# Designing a minibinder for peroxisomal membrane protein 11C

The target is peroxisomal membrane protein 11C from Cucujiformia, possibly a single domain of it: MLMKVLDEICLLLETYKGRDKILRTLCYTTRLIGGLQENQEIAKKLLRFSSVMSDTRATLRLLDDLPMLQYNIQYGFGSQEPDKFMAQLGVLTNVIDQVYFPIEKMAWLAEHNLISGVNNSKWDTASSICWVLSIYLTLTKTLRYIAVLRKHEKCNSK

The starting binder: MEKKEKKSFVKRLKKKSDYFSSKNPKGSPADQLIATILSIIIDHFIKDEDIYIYLKVIQLIYVLIVFIKDLI

Modelled complex:
């Protein structure tokens, strides 16, 4: 039991995306505990730790645009999708995701005072809108795929 | 429909999920932690492609609800 848990944790740590999930868990756990802690010194330390983890994750995301570009090029116009509607949703999602990363970079630069005259709040809001649109389109595409699966199951079960 | 097509869709869905989950979801620290744990369980411990697709839909809806809640 304990060795299997250790093996799973190590598998997560061996990938960038797995490490990101561990950092997210650390960030949110310490933020939650820090918000509940009555001792001001302990709360300050926990929230500071959470902030460091969040900043680390944000900095690492700056490097995600090239893997995203590679994926978007390989995806192309979505010919691997079951129908044209899903392909169009996929392409639209990929465009939004490709625009998302430059916007987040602007917000990151403004937040760290590496450029002047840029309103961090506006760029962060724009990145959040792109993020929500990507999630919405992905949800729509996945629901469409479920509908396609249901059609196939009905035809096959006759 | 062959299992290859379903695996291909799950692979694509998982890849996109990894990218949009890298940004912090809006909401309270509790909402953010719940979303993270749900993501870990679904992406790491769920092996059946059908279950993964349904659970991912639930996760996406949850994240959207939390975002809408935070706007108000």
């Amino acid at each position: 039991m304990l060795m299997k848990v250790l093996d799973e944790i190590c598998l997560l740590l061996e990938t960038y995306k797995g490490r990101d999930k561990i950092l997210r868990t650390l960030c949110y756990t310490t933020r939650l505990i820090g918000g509940l802690q009555e001792n001001q010194e302990i709360a300050k330390k926990l929230l500071r730790f959470s902030s460091v983890m969040s900043d680390t994750r944000a900095t690492l995301r700056l490097l995600d645009d090239l893997p995203m570009l590679q994926y978007n090029i390989q995806y192309g116009f979505g010919s691997q999708e079951p129908d044209k509607f899903m392909a169009q949703l996929g392409v639209l999602t990929n465009v939004i995701d490709q625009v998302y990363f430059p916007i987040e970079k602007m917000a990151w630069l403004a937040e760290h005072n590496l450029i002047s005259g840029v309103n961090n709040s506006k760029w962060d809001t724009a990145s959040s809108i792109c993020w929500v649109l990507s999630i919405y389109l992905t949800l729509t595409k996945t629901l469409r795929y479920i509908a396609v699966l249901r059609k196939h199951e009905k035809c096959n079960s006759k | 429909m062959e299992k290859k097509e379903k695996k291909s869709f799950v692979k694509r869905l998982k890849k996109k999920s990894d990218y949009f989950s890298s940004k912090n979801p809006k909401g309270s620290p509790a909402d953010q932690l719940i979303a993270t744990i749900l993501s870990i369980i679904i992406d790491h411990f769920i092996k059946d492609e059908d279950i993964y697709i349904y659970l991912k839909v639930i996760q996406l809806i949850y994240v959207l609800i939390v975002f809408i809640k935070d706007l108000i």

All structures and binding effects here are computed, not measured, and may be mistaken.

## The central loop and the helices around it

Q: What do H44Y and L60W do to the starting binder, our first reference?

A: Predicted binding is about unchanged, so the reference stays. Binder Tyr44 adds a hydrogen bond to the backbone of target Gly18. Binder Trp60 meets the same target residues as leucine (Ile135, Thr138 and Leu139), suggesting room for a large ring.

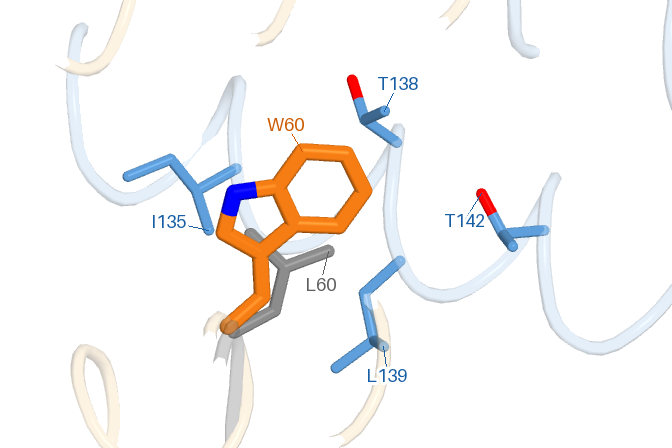
L60W beside target Ile135, Thr138 and Leu139, with the old side chain gray, the new one orange and target residues blue. The close-ups each come from a single predicted structure, whose polar contacts are dashed; some don't hold up in repeat predictions, and the text doesn't count them.

Q: How about D18R, K23E, L33K and L60A?

A: This design is far less likely to bind, by the model, and is dropped. Binder Arg18 and Glu23 form new salt bridges, but position 23 leaves target Tyr100 and Trp131, Lys33 leaves target Thr25 and Tyr28, and Ala60 reaches only target Leu139. Lost nonpolar contact may outweigh the new charge pairs.

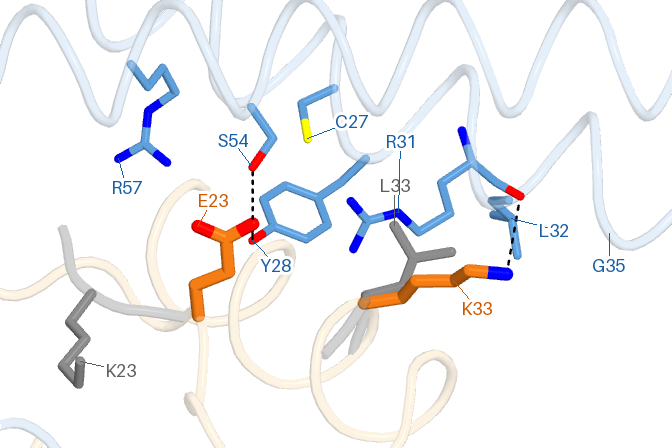
K23E and L33K near target Tyr28, Arg31 and Arg57, with the old binder laid onto the new pose.

Q: What happens with R12F, K16T, K23W and P29F?

A: The set underperforms in silico and is discarded. Binder Trp23 hydrogen-bonds to target Tyr100 and Trp131, but positions 12 and 16 lose their salt bridges to target Glu81 and Asp97. Binder Lys15 takes over at Asp97, so the Glu81 loss may matter more.

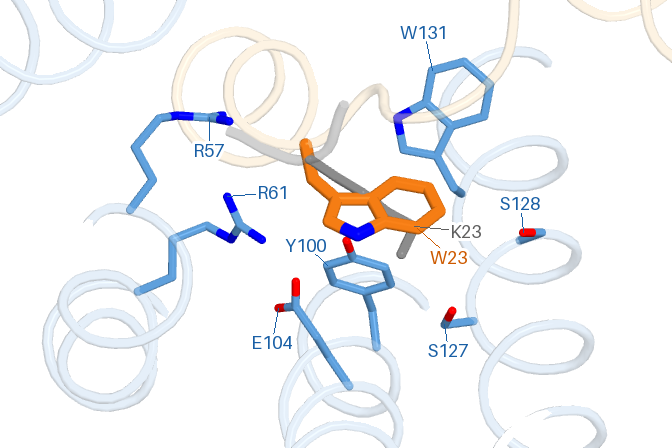
K23W among target Tyr100, Ser128 and Trp131.

Q: And K15L, K16Q, F20A and F67A?

A: Predicted binding holds steady, as does the reference. Binder Gln16 gives up target Asn94 and Asp97, while Ala20 loses target Ile135 and Thr138 but keeps its backbone hydrogen bond to Trp131. New nonpolar contacts from binder helix 3 may compensate.

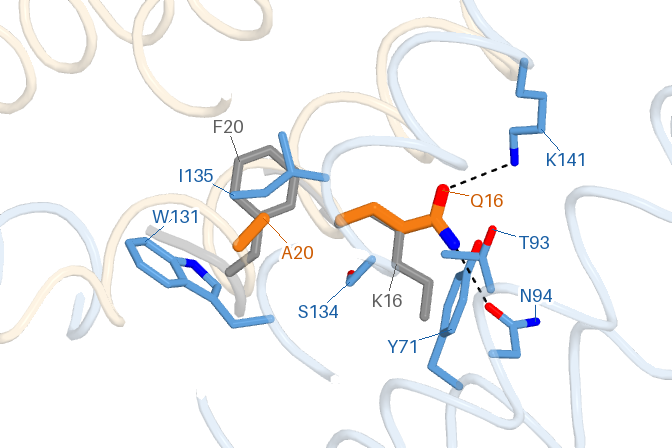
K16Q and F20A near target Thr93, Asn94, Trp131 and Ile135.

## Helix 2 and the ends of the chain

Q: What comes of S39D with F67Q?

A: The pair is predicted to bind more tightly and becomes the reference. Binder Ser39 only grazes target Lys21 and Arg24, whereas aspartate forms salt bridges with both. Binder Gln67 keeps target Val132 and adds Trp131. Charge pairing is a plausible cause, though neither mutation is tested alone.

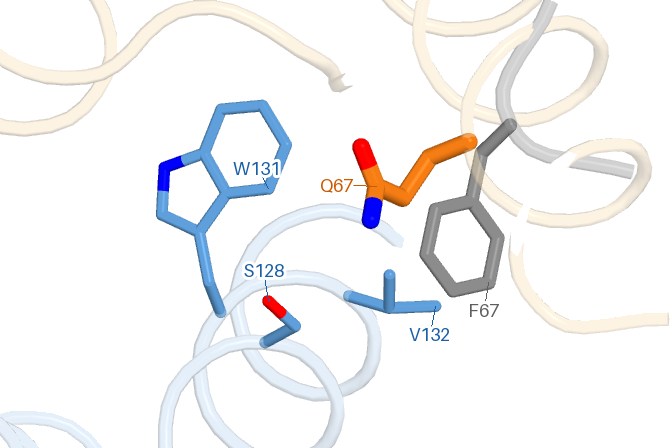
F67Q beside target Ser128, Trp131 and Val132.

Q: Does E2L change anything?

A: It is computed to be roughly neutral and is not kept. Binder Leu2 rests against target Leu149 and His152, where glutamate made little contact. This peripheral patch seems to contribute little.

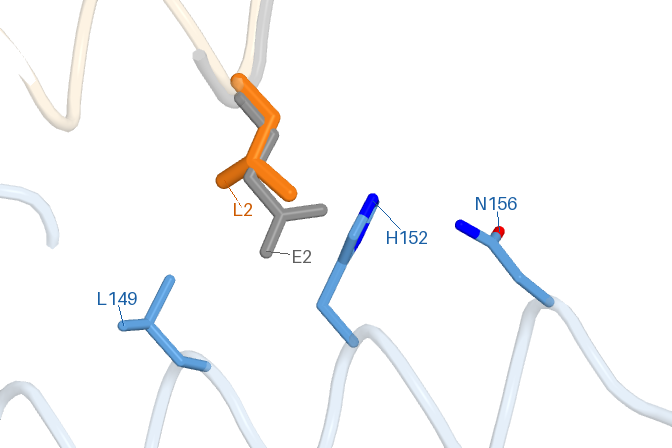
E2L near target Leu149, His152 and Asn156.

Q: What about E2D, Y19F, S21T and A35R?

A: The design ties in silico, so the reference stands. Without its hydroxyl, binder residue 19 trades hydrogen bonds to the target backbone for contact with target Phe101. Binder Thr21 loses a backbone bond to target Arg57, while Asp2 and Arg35 hardly engage.

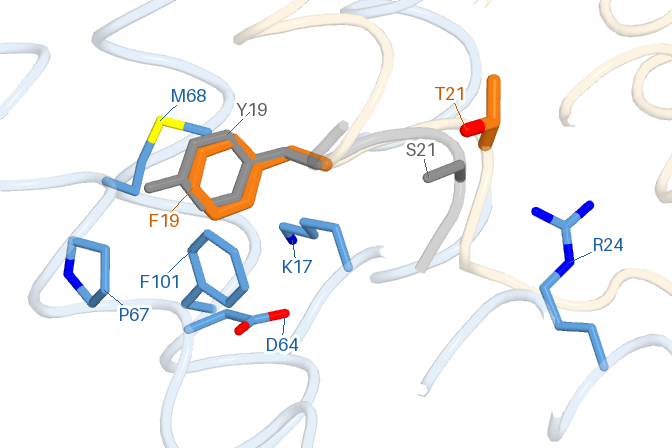
Y19F and S21T near target Arg24, Met68 and Phe101.

## Helix 3 and its partner, helix 1

Q: How do R12L, D18E, V57I and L71K fare?

A: They are computed to be unfavorable together and are set aside. Binder Glu18 and Ile57 keep their predecessors' partners, and Lys71 has no lasting contact. Binder Leu12 cannot form arginine's salt bridge to target Glu81, making it a reasonable suspect.

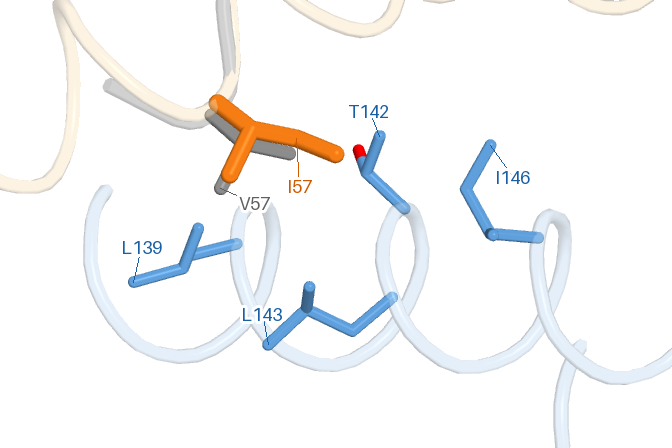
V57I against target Leu139, Thr142 and Leu143.

Q: What is the effect of L60F and V63I?

A: The design is about as likely to bind, by the model, and the reference is unchanged. Binder Phe60 covers target Ile135, Thr138 and Leu139 as leucine does, and Ile63 stays on target Trp131. The extra bulk fits but finds no new partners.

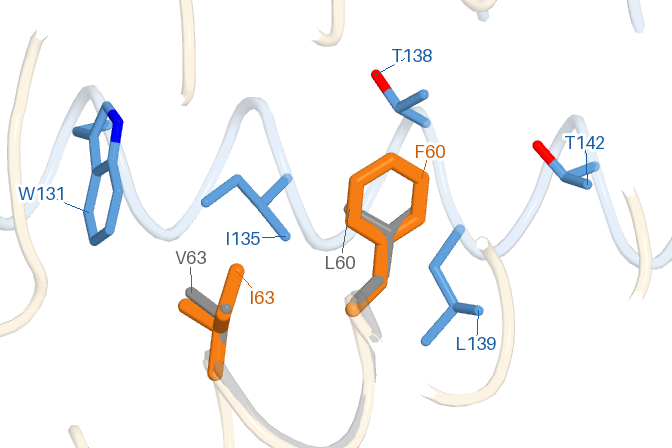
L60F and V63I beside target Trp131, Ile135, Thr138 and Leu139.

Q: Where do R12H, F20T, P25I and L60A lead?

A: The result is predicted to bind more weakly and is dropped. Binder His12 hydrogen-bonds to target Tyr71 and Lys141 but loses Glu81. Binder Thr20 and Ala60 both release target Ile135 and Thr138. Since F20A is tolerated in round 4, shrinking both residues or losing Arg12 seems a likelier cause than position 20 alone.

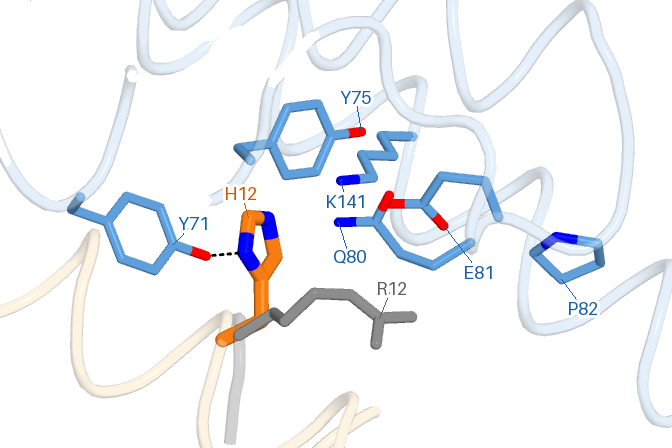
R12H near target Tyr71, Glu81 and Lys141.

## Helix 1 and the target's aromatic patch

Q: What do E2I, K15F, Y19F and L60F do together?

A: They outperform in silico, giving a new reference. Binder Phe15 adds target Met68 to its Tyr71 contact. Binder Phe19 shifts from target Asp64 and Pro67 toward Asp97, Tyr100 and Phe101, and Ile2 touches target His152. Y19F and L60F each appear in earlier neutral rounds, so the gain may come from Phe15 or from neighboring rings sharing one nonpolar surface.

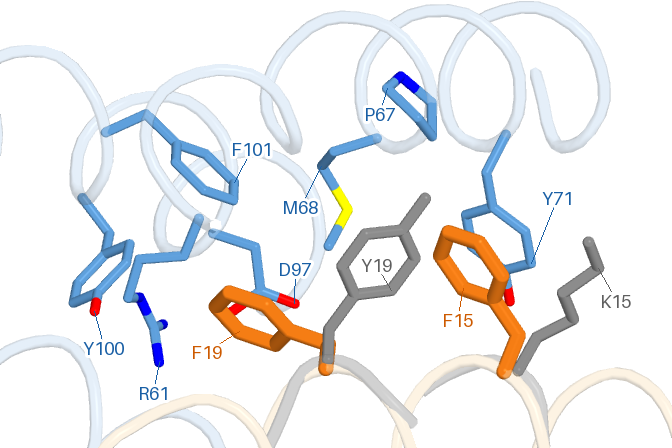
Y19F and K15F among target Met68, Tyr71, Tyr100 and Phe101.

Q: What does D18E do alone?

A: Predicted binding barely moves, and aspartate stays. Either acid at binder position 18 lies against target Lys17, so the added length appears unimportant.

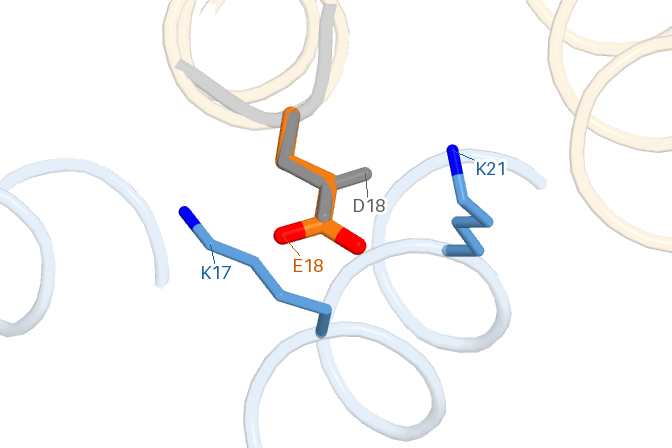
D18E near target Lys17 and Lys21.

Q: How about F9W, F19K, P25L and I40K?

A: This variant is less likely to bind, by the model, and is rejected. Binder Lys19 pairs with target Asp64 but abandons Tyr100 and Phe101. Binder Trp9 hydrogen-bonds to target Glu81 while Arg12 loses its salt bridge there. Binder Lys40 leaves target Lys21, perhaps repelled by it. Any of these could contribute.

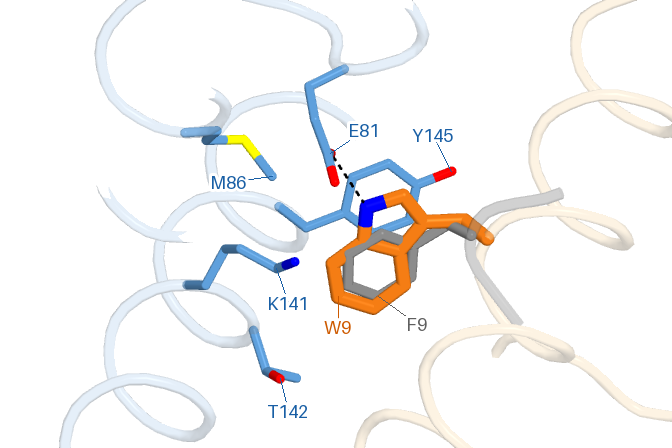
F9W among target Glu81, Met86, Lys141 and Tyr145.

Q: What follows from F19L, F20M, N24Q and D50N?

A: The combination is computed to be unfavorable, so the reference holds. Binder Leu19 loses target Asp97 and Tyr100, and Met20 slips off target Ile135 and Thr138. Binder Gln24 lacks asparagine's hydrogen bonds to target Tyr28, Ser54 and Arg57. Binder Asn50 hardly touches the target, so the other mutations look more relevant.

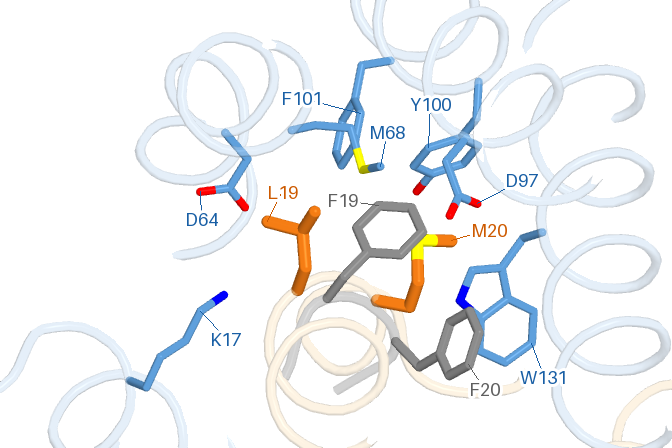
F19L and F20M near target Met68, Tyr100, Phe101 and Trp131.

Q: And F15K, D18S, F19Y and D39Q?

A: The design underperforms in silico and is not kept. Binder Lys15 and Tyr19 return to their starting contacts, giving up the shared hold on target Met68 and the reach to Tyr100 and Phe101. Binder Gln39 exchanges a salt bridge to target Lys21 for a hydrogen bond to Arg24. Both losses could matter.

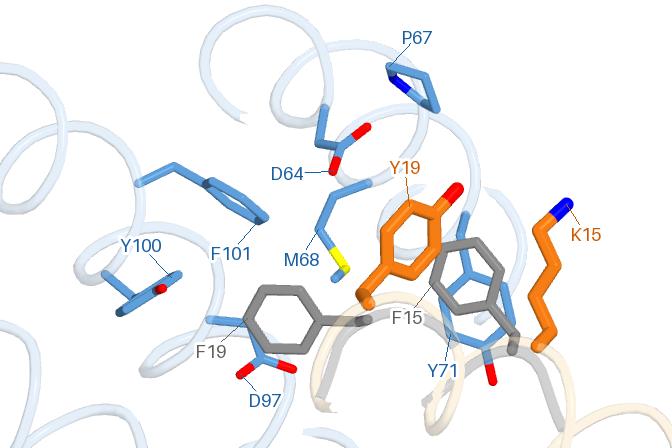
F19Y and F15K near target Met68, Tyr71, Tyr100 and Phe101.

## The two ends of helix 1

Q: What happens with K16N and S22E?

A: The pair is predicted to bind more weakly and is discarded. Binder Asn16 loses lysine's bonds to target Asn94 and Asp97. Binder Glu22 gains a salt bridge to target Lys17 but sits near the negative Asp64. Round 4 tolerates losing Lys16, which hints that this repulsion plays a part.

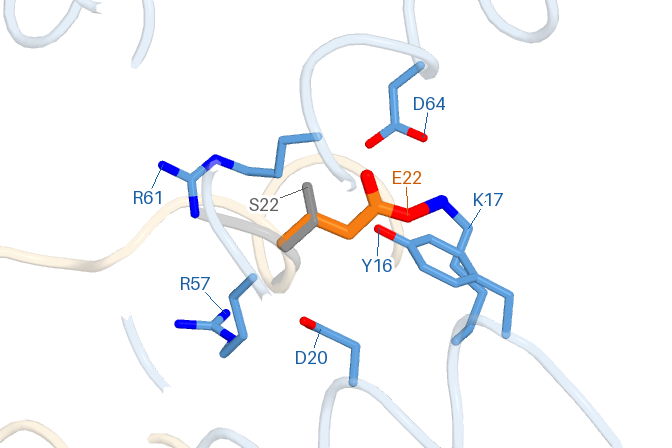
S22E near target Lys17, Arg61 and Asp64.

Q: What does M1G do?

A: The mutant is more likely to bind, by the model, and becomes the reference. Neither methionine nor glycine at this binder position makes steady contact with the target, so the contacts do not explain the gain.

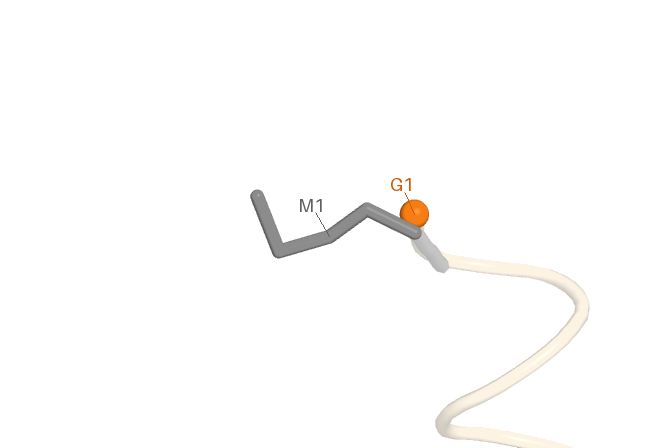
M1G, with no target residue close enough to draw.

## What the target wants

The best design carries M1G, E2I, K15F, Y19F, S39D, L60F and F67Q, and far outperforms the start in silico, with a confidently predicted interface: GIKKEKKSFVKRLKFKSDFFSSKNPKGSPADQLIATILDIIIDHFIKDEDIYIYLKVIQFIYVLIVQIKDLI

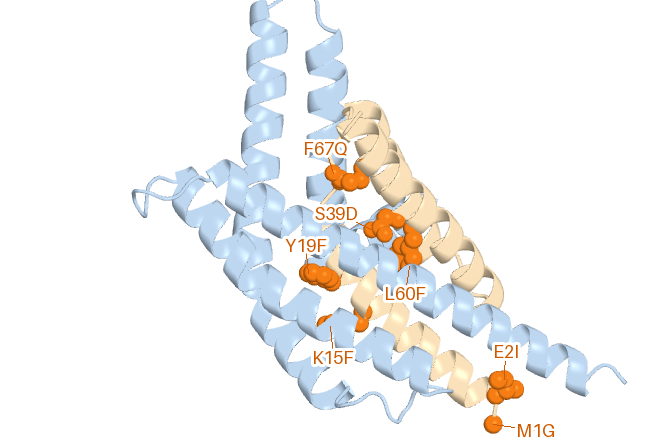
The final complex, with the target pale blue, the binder pale orange and side chains that differ from the start as orange spheres.

The predictions favor phenylalanines at binder positions 15 and 19, spanning target Met68, Tyr71, Tyr100 and Phe101. They also favor a sizeable hydrophobic residue at binder position 60, against target Ile135, Thr138 and Leu139: leucine, phenylalanine and tryptophan all fit. Binder Phe9, Phe20 and Val57 extend the nonpolar contact along that target helix.

Around these, the predictions favor complementary charges: binder Arg12 for target Glu81, Asp39 for target Lys21 and, less certainly, Lys16 for target Asp97.

They weigh against alanine at binder position 60, replacing Arg12, lysine at 19, 33 or 40, and glutamate at 22 or 23. Each of these is tested only alongside other mutations, so the warnings are inferences. Several of those designs gain a salt bridge and still underperform in silico, which suggests avoiding new charge pairs that cost existing nonpolar contact.